# Reading side-chain swaps in a minibinder for a PAS sensor protein

The target, a PAS sensor protein from Halobacteriales: MSDTIEVLVVDEDEDVLELTQTFLERASDTLAVETAASGEEALDRVAGVDCVVSDYRMPGMDGMDLFEAVQERRPGVPFLLFSAAVEEETVAAAEEAGVTAFIQKGTGTDHYDEMASIIEEAVADAES

The starting minibinder, 63 residues long: SREEYYDEFFELMNKEKGSEEFRRARRDLVKAFIEALDEEESEEGFRKFLERLRVLKKIAEEQ

A model of the two together, with the target as the first chain:
């Protein structure tokens, strides 16, 4: 195994996928990002990844549906939600269910550095 | 400053999907933004980004 952390980013918005991939890989040399445009596509790829970052609101299989399906296939794999503003109750419910972190989409670029750090920490913690 | 234009860019990215014209212009803008990042010292890269940003802003105002 190389030093590389394989991250799967899931969002139906192709522009968001490209930006998120670009900024995560710029934030950290250890992250290699793959993308999926739907929950179903993500499930086809989850076997080979170390961490999943998913949008919360997606048609069909939404972010929480995907989380549950990923947990069945890869118990304990870090799973982050990356979404537009939602109510605090929604965030709390996701974290109580076992989602590793809920990150709100913001303006500017600084939150991608924070996301990369959270991913690295979560993957390291998953081995303990 | 460039940071103010980046803020405008992300505001447009956070809008709900619009018309097909808006989506195409946004895709072009995203590509120009990424190219500008890769060409950090290039004034042409940043000008191309600004041109695409102006196009998307006009489309957003008209829809």
């Amino acid at each position: 195994m190389s030093d590389t952390i394989e991250v799967l980013v899931v969002d139906e918005d192709e522009d968001v996928l490209e930006l998120t991939q670009t900024f995560l890989e710029r934030a950290s040399d250890t992250l290699a990002v793959e993308t999926a445009a739907s929950g179903e596509e993500a499930l086809d790829r989850v076997a080979g990844v170390d961490c999943v970052v998913s949008d919360y609101r997606m048609p069909g299989m939404d972010g929480m549906d995907l989380f549950e399906a990923v947990q069945e296939r890869r118990p304990g794999v870090p799973f982050l939600l990356f979404s537009a503003a939602v109510e605090e109750e929604t965030v709390a419910a996701a974290e109580e269910a076992g989602v590793t972190a809920f990150i709100q989409k913001g303006t500017g670029t600084d939150h991608y550095d924070e996301m990369a750090s959270i991913i690295e920490e979560a993957v390291a913690d998953a081995e303990s | 400053s460039r940071e103010e234009y980046y803020d405008e860019f992300f505001e447009l990215m956070n809008k709900e999907k619009g018309s097909e014209e808006f989506r195409r212009a946004r895709r072009d803008l995203v590509k120009a933004f990424i190219e500008a990042l890769d060409e950090e010292e290039s004034e042409e890269g940043f000008r191309k980004f600004l041109e695409r940003l102006r196009v998307l802003k006009k489309i957003a105002e008209e829809q």

The target's site has a hydrophobic center, Leu19 and Phe23. Around it lie an acidic patch (Asp13, Glu14, Asp15, Glu18), an edge formed by Thr22 and Arg26, and the stretch from Gly106 to Tyr112. The binder faces this surface with helices 1 and 2.

All structures and binding effects here are computed predictions, not measurements. Each variant is made from and compared with the parent, the best design so far. Residues belong to the binder unless marked as the target's; both chains have an Arg26.

## E11D, I34V, L37M, E40L

On helix 2, Ile34 rests against target Glu18, Leu19 and Thr22, and Leu37 against target Phe23. Loop residue Glu40 pairs with target Arg26, while Glu11 grazes target Thr107.

Predicted affinity is lower, so the parent stays. The shorter Val34 no longer reaches target Leu19, and Leu40 gives up the salt bridge. Those losses may outweigh Met37's added contact with target Arg26.

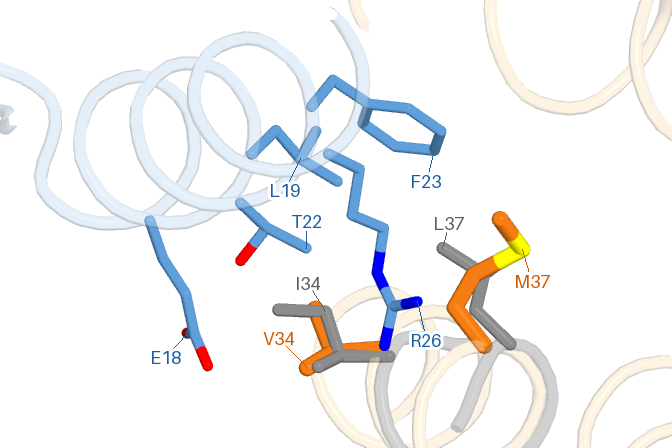
I34V and L37M, with old side chains gray, new ones orange, and target residues, including Leu19, Phe23 and Arg26, blue. Throughout, dashed lines are the polar contacts of just the one model drawn; the text follows the consensus of the predictions, so the two can differ.

## D7A, L37M, D38L

Asp7 on helix 1 brushes target Gly108. On helix 2, Leu37 meets target Phe23, and Asp38 forms a salt bridge with target Arg26.

By the model, this variant is more likely to bind, and it becomes the parent. Met37 keeps target Phe23 and adds a backbone hydrogen bond to target Arg26, which Leu38 now lies against. Elsewhere, Phe10 gains target His111, Arg27 target Asp15, and Phe33 target Thr109. Nonpolar packing may be a good substitute for this salt bridge, though no swap is isolated.

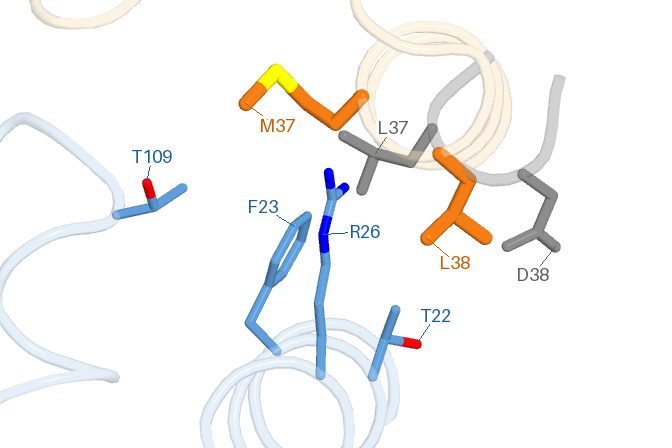
L37M and D38L beside target Thr22, Phe23, Arg26 and Thr109.

## A7T, F10V, K31R, F33W

Phe10 on helix 1 spreads over target Thr107, Gly108, Thr109, His111 and Tyr112. On helix 2, Phe33 covers target Leu19, Phe23 and Thr109, and Lys31 pairs with target Glu18. Ala7 grazes target Thr107.

The variant is dropped, with lower predicted affinity. Val10 keeps only target Thr107, Trp33 shifts to target Gly108, and Phe9 and Met13 lose target Leu19. Since Arg31 preserves the salt bridge, the likelier cause is resizing both phenylalanines.

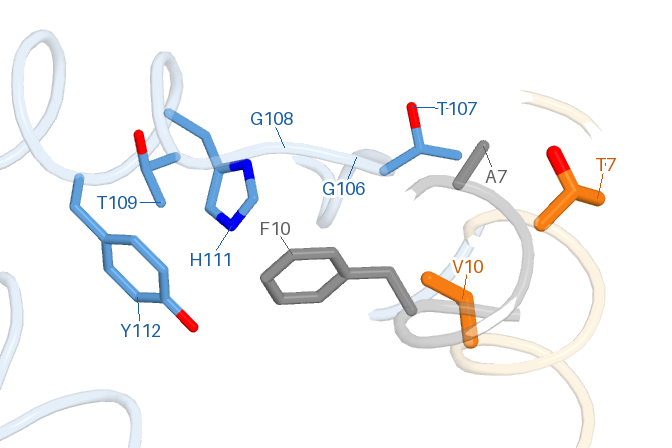
F10V and A7T along the target stretch from Gly106 to Tyr112.

## M13L, N14K, L29V, V30T

Met13 on helix 1 and Val30 on helix 2 both touch target Asp15 and Leu19. Asn14 just reaches target Lys105, and Leu29 has no lasting contact.

Predicted affinity is higher, and all four swaps carry forward. Leu13 stays on target Leu19, Lys14 meets target Ala84, and Thr30 keeps valine's partners. Ile34 gains target Phe23, and target Thr109 passes from Phe10 to Met37. Threonine, shaped like valine but bearing a hydroxyl, may suit this border between charged and oily surface, but the gain belongs to the set.

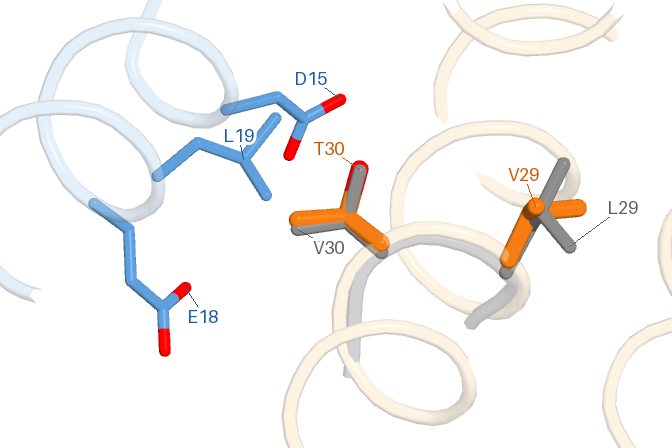
V30T and L29V with target Asp15, Glu18 and Leu19.

## R23K, R27H, F33M

All three sit on helix 2. Arg27 pairs with target Glu14, Phe33 spans target Leu19, Phe23 and Thr109, and Arg23 has no regular partner.

The model finds binding less likely, and the parent stands. Met33 retains only target Phe23, while His27 trades the salt bridge for hydrogen bonds to target Asp15. Glu16 also approaches the like-charged target Glu12. Losing either the broad ring or the positive charge could be responsible.

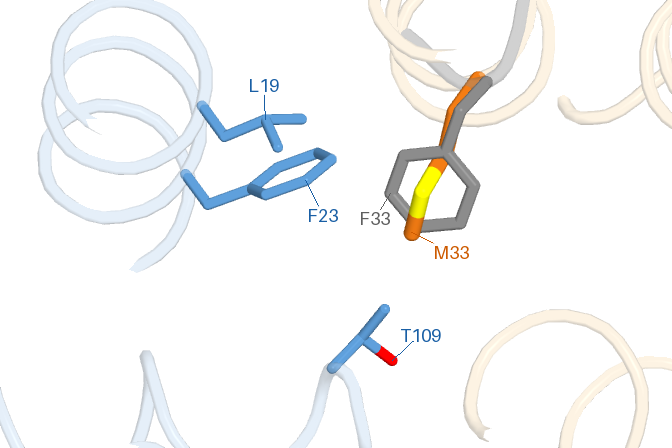
F33M against target Leu19, Phe23 and Thr109.

## R26K, V29L

On helix 2, binder Arg26 forms salt bridges with target Asp13 and Asp15, while Val29 stays off the interface.

Predicted affinity is about the same, so the parent is kept. Lys26 pairs with the same aspartates, and Thr30 adds a hydrogen bond to target Asp15. Positive charge seems to matter more here than arginine's particular shape.

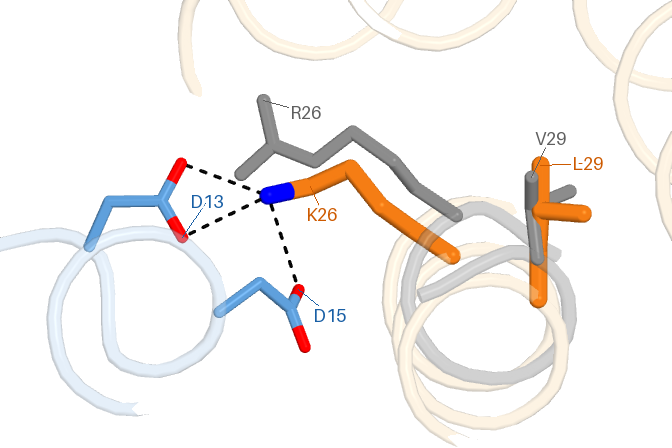
R26K and V29L with target Asp13 and Asp15.

## L13W, R26H, K31H, F33K

Leu13 and Phe33 cover the target's hydrophobic center. Binder Arg26 and Lys31 pair with its acidic patch.

This variant is far less likely to bind, by the model, and is discarded. It has no reliable placement, so its contacts cannot be read. On chemical grounds, mostly neutral histidines would weaken the charge pairing, Lys33 would put charge on oily surface, and Trp13 might crowd it.

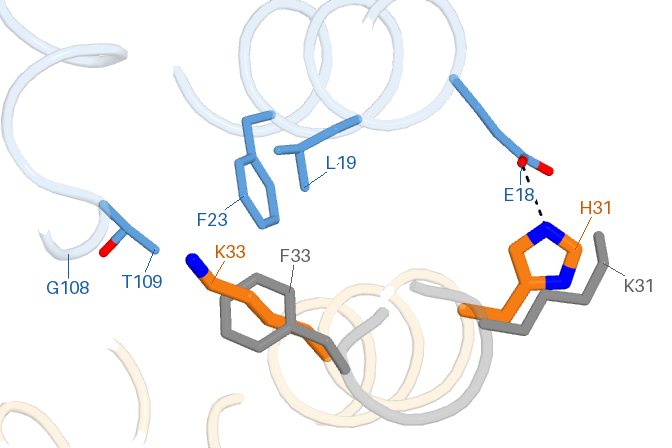
F33K and K31H with target Glu18, Leu19, Phe23 and Thr109.

## L13Y, R27K, I34M

Leu13 touches target Leu19, Arg27 pairs with target Glu14, and Ile34 sits among target Glu18, Leu19 and Phe23.

Predicted affinity is much lower, and the parent remains. The model settles on no dependable arrangement, leaving no contacts to explain why. Bulkier Tyr13 or longer Met34 may fit poorly around target Leu19.

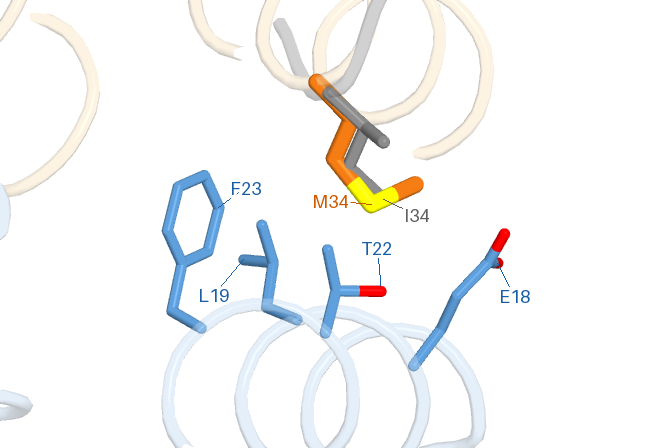
I34M with target Glu18, Leu19, Thr22 and Phe23.

## A7L, K17R, L38I

These are rim positions: Ala7 skims target Thr107, loop residue Lys17 skims target Glu12 and Asp13, and Leu38 leans on target Thr22.

Binding is less likely, by the model, so none is kept. Leu7 settles onto target Thr107, but Arg17 finds no partner and Ile38 only brushes target Arg26. Ile34 loses target Phe23 and Met37 loses target Thr109, which suggests that rim changes can disturb central packing.

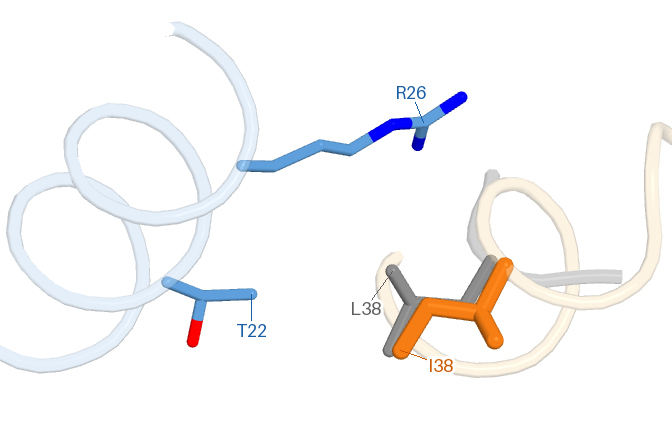
L38I near target Thr22 and Arg26.

## Y6R, L13R, K14A, R26K

On helix 1, Tyr6 has no lasting contact, Leu13 touches target Leu19, and Lys14 target Ala84. Binder Arg26 pairs with target Asp13 and Asp15.

Predicted affinity falls far below the parent's, and the variant is set aside. Arg13 reaches both aspartates and still touches target Leu19, but Lys26 keeps only target Asp13 and Ala14 loses contact. Ile34 and Met37 again shed packing. New salt bridges may not repay the cost of placing a charge beside the hydrophobic center.

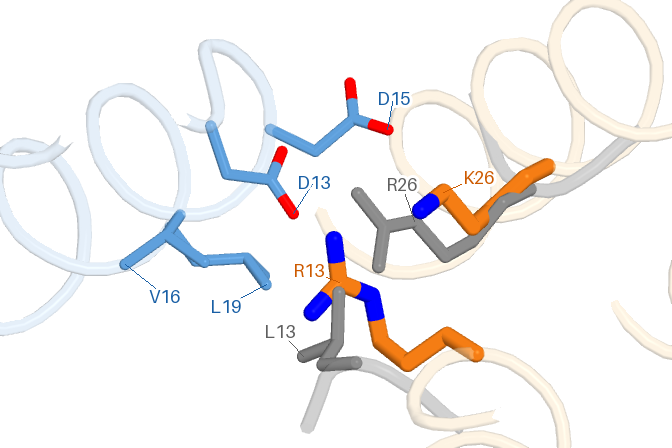
L13R and R26K with target Asp13, Asp15, Val16 and Leu19.

## G18L, E43D

Gly18 lies in the loop between helices 1 and 2, and Glu43 on helix 3. Neither holds onto the target.

The model rates this pair more likely to bind, making it the new parent. Leu18 and Asp43 also stay off the target, so contacts do not explain the gain. Replacing glycine might stiffen the loop, but that is a guess.

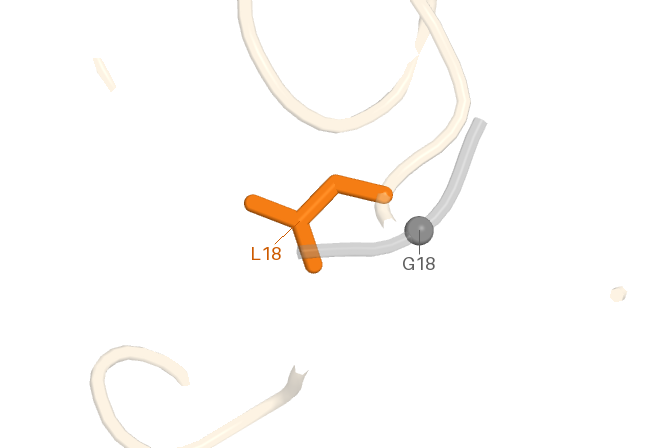
G18L, with no target residue close enough to draw.

## L13G, R26E, M37G, L38D

Leu13 covers target Leu19, and Met37 covers target Phe23 and Thr109. Binder Arg26 pairs with target Asp13 and Asp15, while Leu38 lightly touches target Thr22 and Arg26.

With far lower predicted affinity, the variant is rejected. No trustworthy complex emerges. The glycines probably remove packing and loosen both helices, while Glu26 would face acids that repel it.

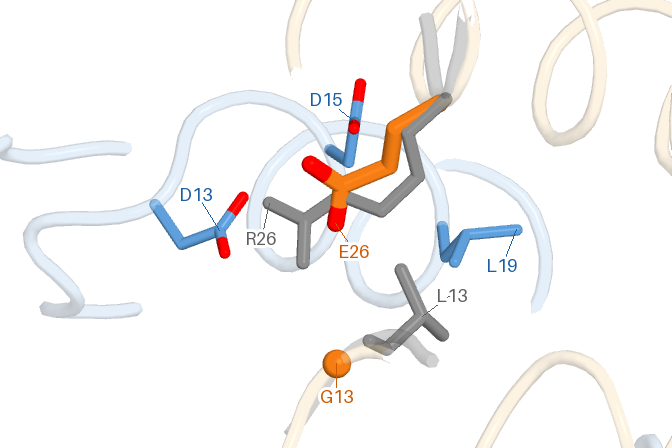
R26E and L13G laid onto the parent's pose, with target Asp13, Asp15 and Leu19.

## S42T, A60H, E62A

Ser42 is in a loop, and Ala60 and Glu62 are near the end of helix 3, all off the interface.

Predicted affinity hardly moves, and the parent is retained. The new residues make no lasting target contact either, which fits a neutral result.

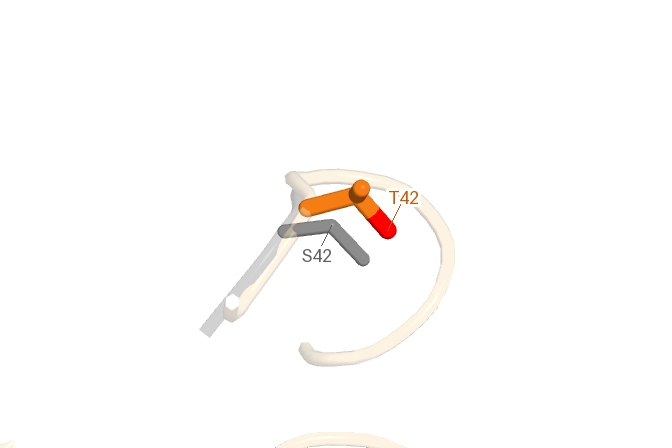
S42T, with no target residue within drawing range.

## L13M, T30Y

Leu13 and Thr30 meet target Leu19 from neighboring helices, and Thr30 also touches target Asp15.

By the model, binding becomes much less likely, so both swaps are dropped. The binder cannot be placed with confidence. Met13 fit in earlier parents, so suspicion falls on Tyr30, whose ring may be too large for a spot that accepts valine or threonine.

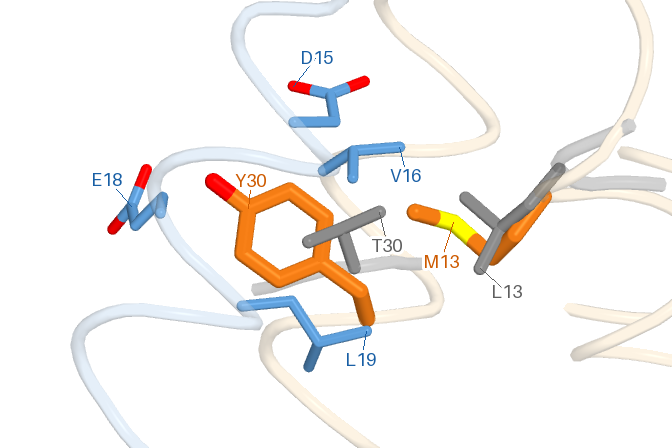
T30Y and L13M with target Asp15, Val16, Glu18 and Leu19.

## F10L, I34E

Phe10 lies on target Thr107 and Gly108, and Ile34 on target Glu18, Leu19 and Phe23.

Predicted affinity is far lower, leaving the parent in place. Leu10 keeps the same partners. Glu34 hydrogen-bonds to target Thr22, but loses target Phe23 and sits close to target Glu18. Charge repulsion and lost hydrophobic cover are the likeliest explanation.

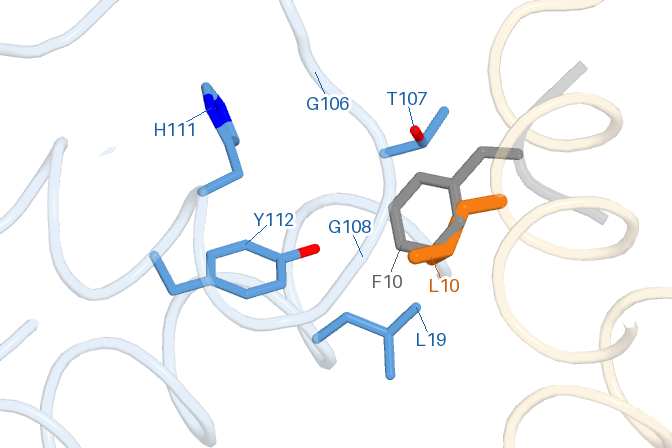
F10L with target Leu19, Thr107, Gly108 and Tyr112.

## A7E, K14Q, L38M, E40G

Ala7 grazes target Thr107, Lys14 rests on target Ala84, and Leu38 brushes target Thr22 and Arg26. Glu40 now has no regular partner.

The variant is about as likely to bind, by the model, and is not adopted. Glu7 and Met38 sit more firmly on those partners, while Gln14 only skims target Ala84, Lys105 and Gly106. Small gains and losses at the rim may cancel.

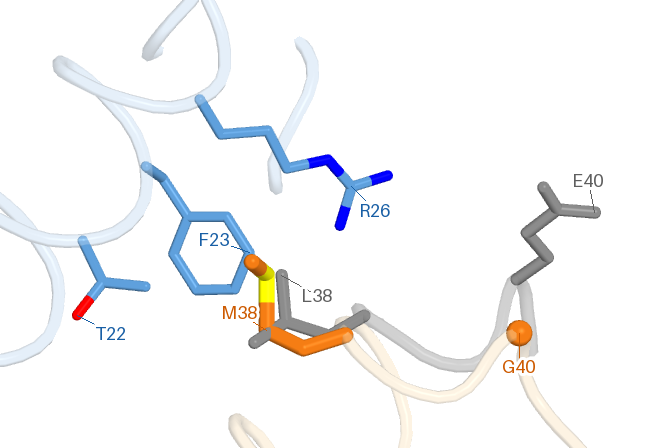
L38M and E40G with target Thr22, Phe23 and Arg26.

## E39G, A60H, E61A

Glu39 ends helix 2, and Ala60 and Glu61 lie on helix 3. None engages the target.

Predicted affinity is essentially unchanged, and the parent stays. The new residues remain off the interface. Lys31 loses its salt bridge to target Glu18, hinting that this pairing is dispensable.

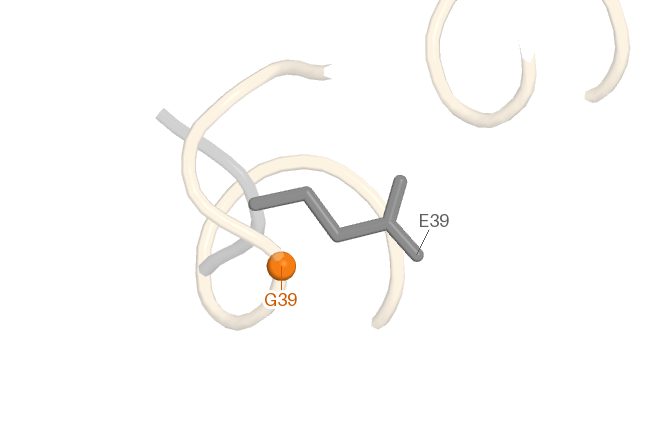
E39G, with no target residue near enough to show.

## The resulting design

The best design overall: SREEYYAEFFELLKKEKLSEEFRRARRDVTKAFIEAMLEEESDEGFRKFLERLRVLKKIAEEQ

It carries D7A, M13L, N14K, G18L, L29V, V30T, L37M, D38L and E43D. Its predicted affinity is far higher than the starting design's, and its interface is modelled with confidence.

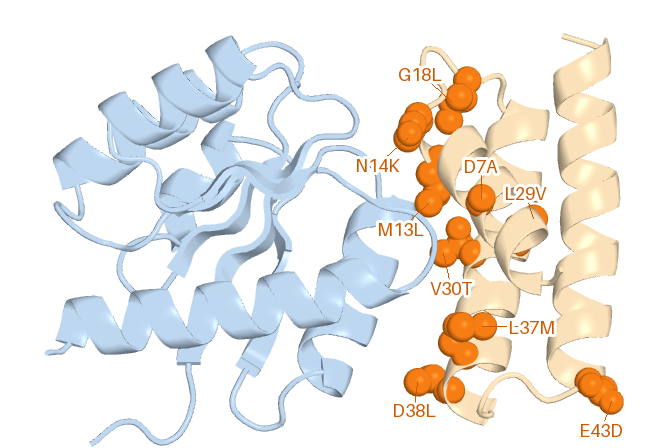
The final complex, with the target pale blue, the binder pale orange, and side chains that differ from the start as orange spheres.

## What this target wants from a binder

The predictions favor close hydrophobic cover of target Leu19 and Phe23, supplied by Phe9, Leu13, Phe33, Ile34 and Met37, with a compact residue such as threonine at position 30. Alongside, Phe10 lies on target Thr107 and Gly108, and Lys14 reaches target Ala84.

They also favor positive charge facing the acidic patch: arginine or lysine at binder position 26, supported by Arg27 and, perhaps less critically, Lys31. At position 38 on the rim, leucine or methionine appears to serve.

Because the swaps come in groups, the warnings are inferences. The predictions lean against large aromatics at 13 or 30, charges at 13, 33 or 34, glycine at packing positions, loss of the positive charge at 26, and replacing Phe10 or Phe33. Above all, they favor keeping the hydrophobic center covered over adding polar contacts at its expense.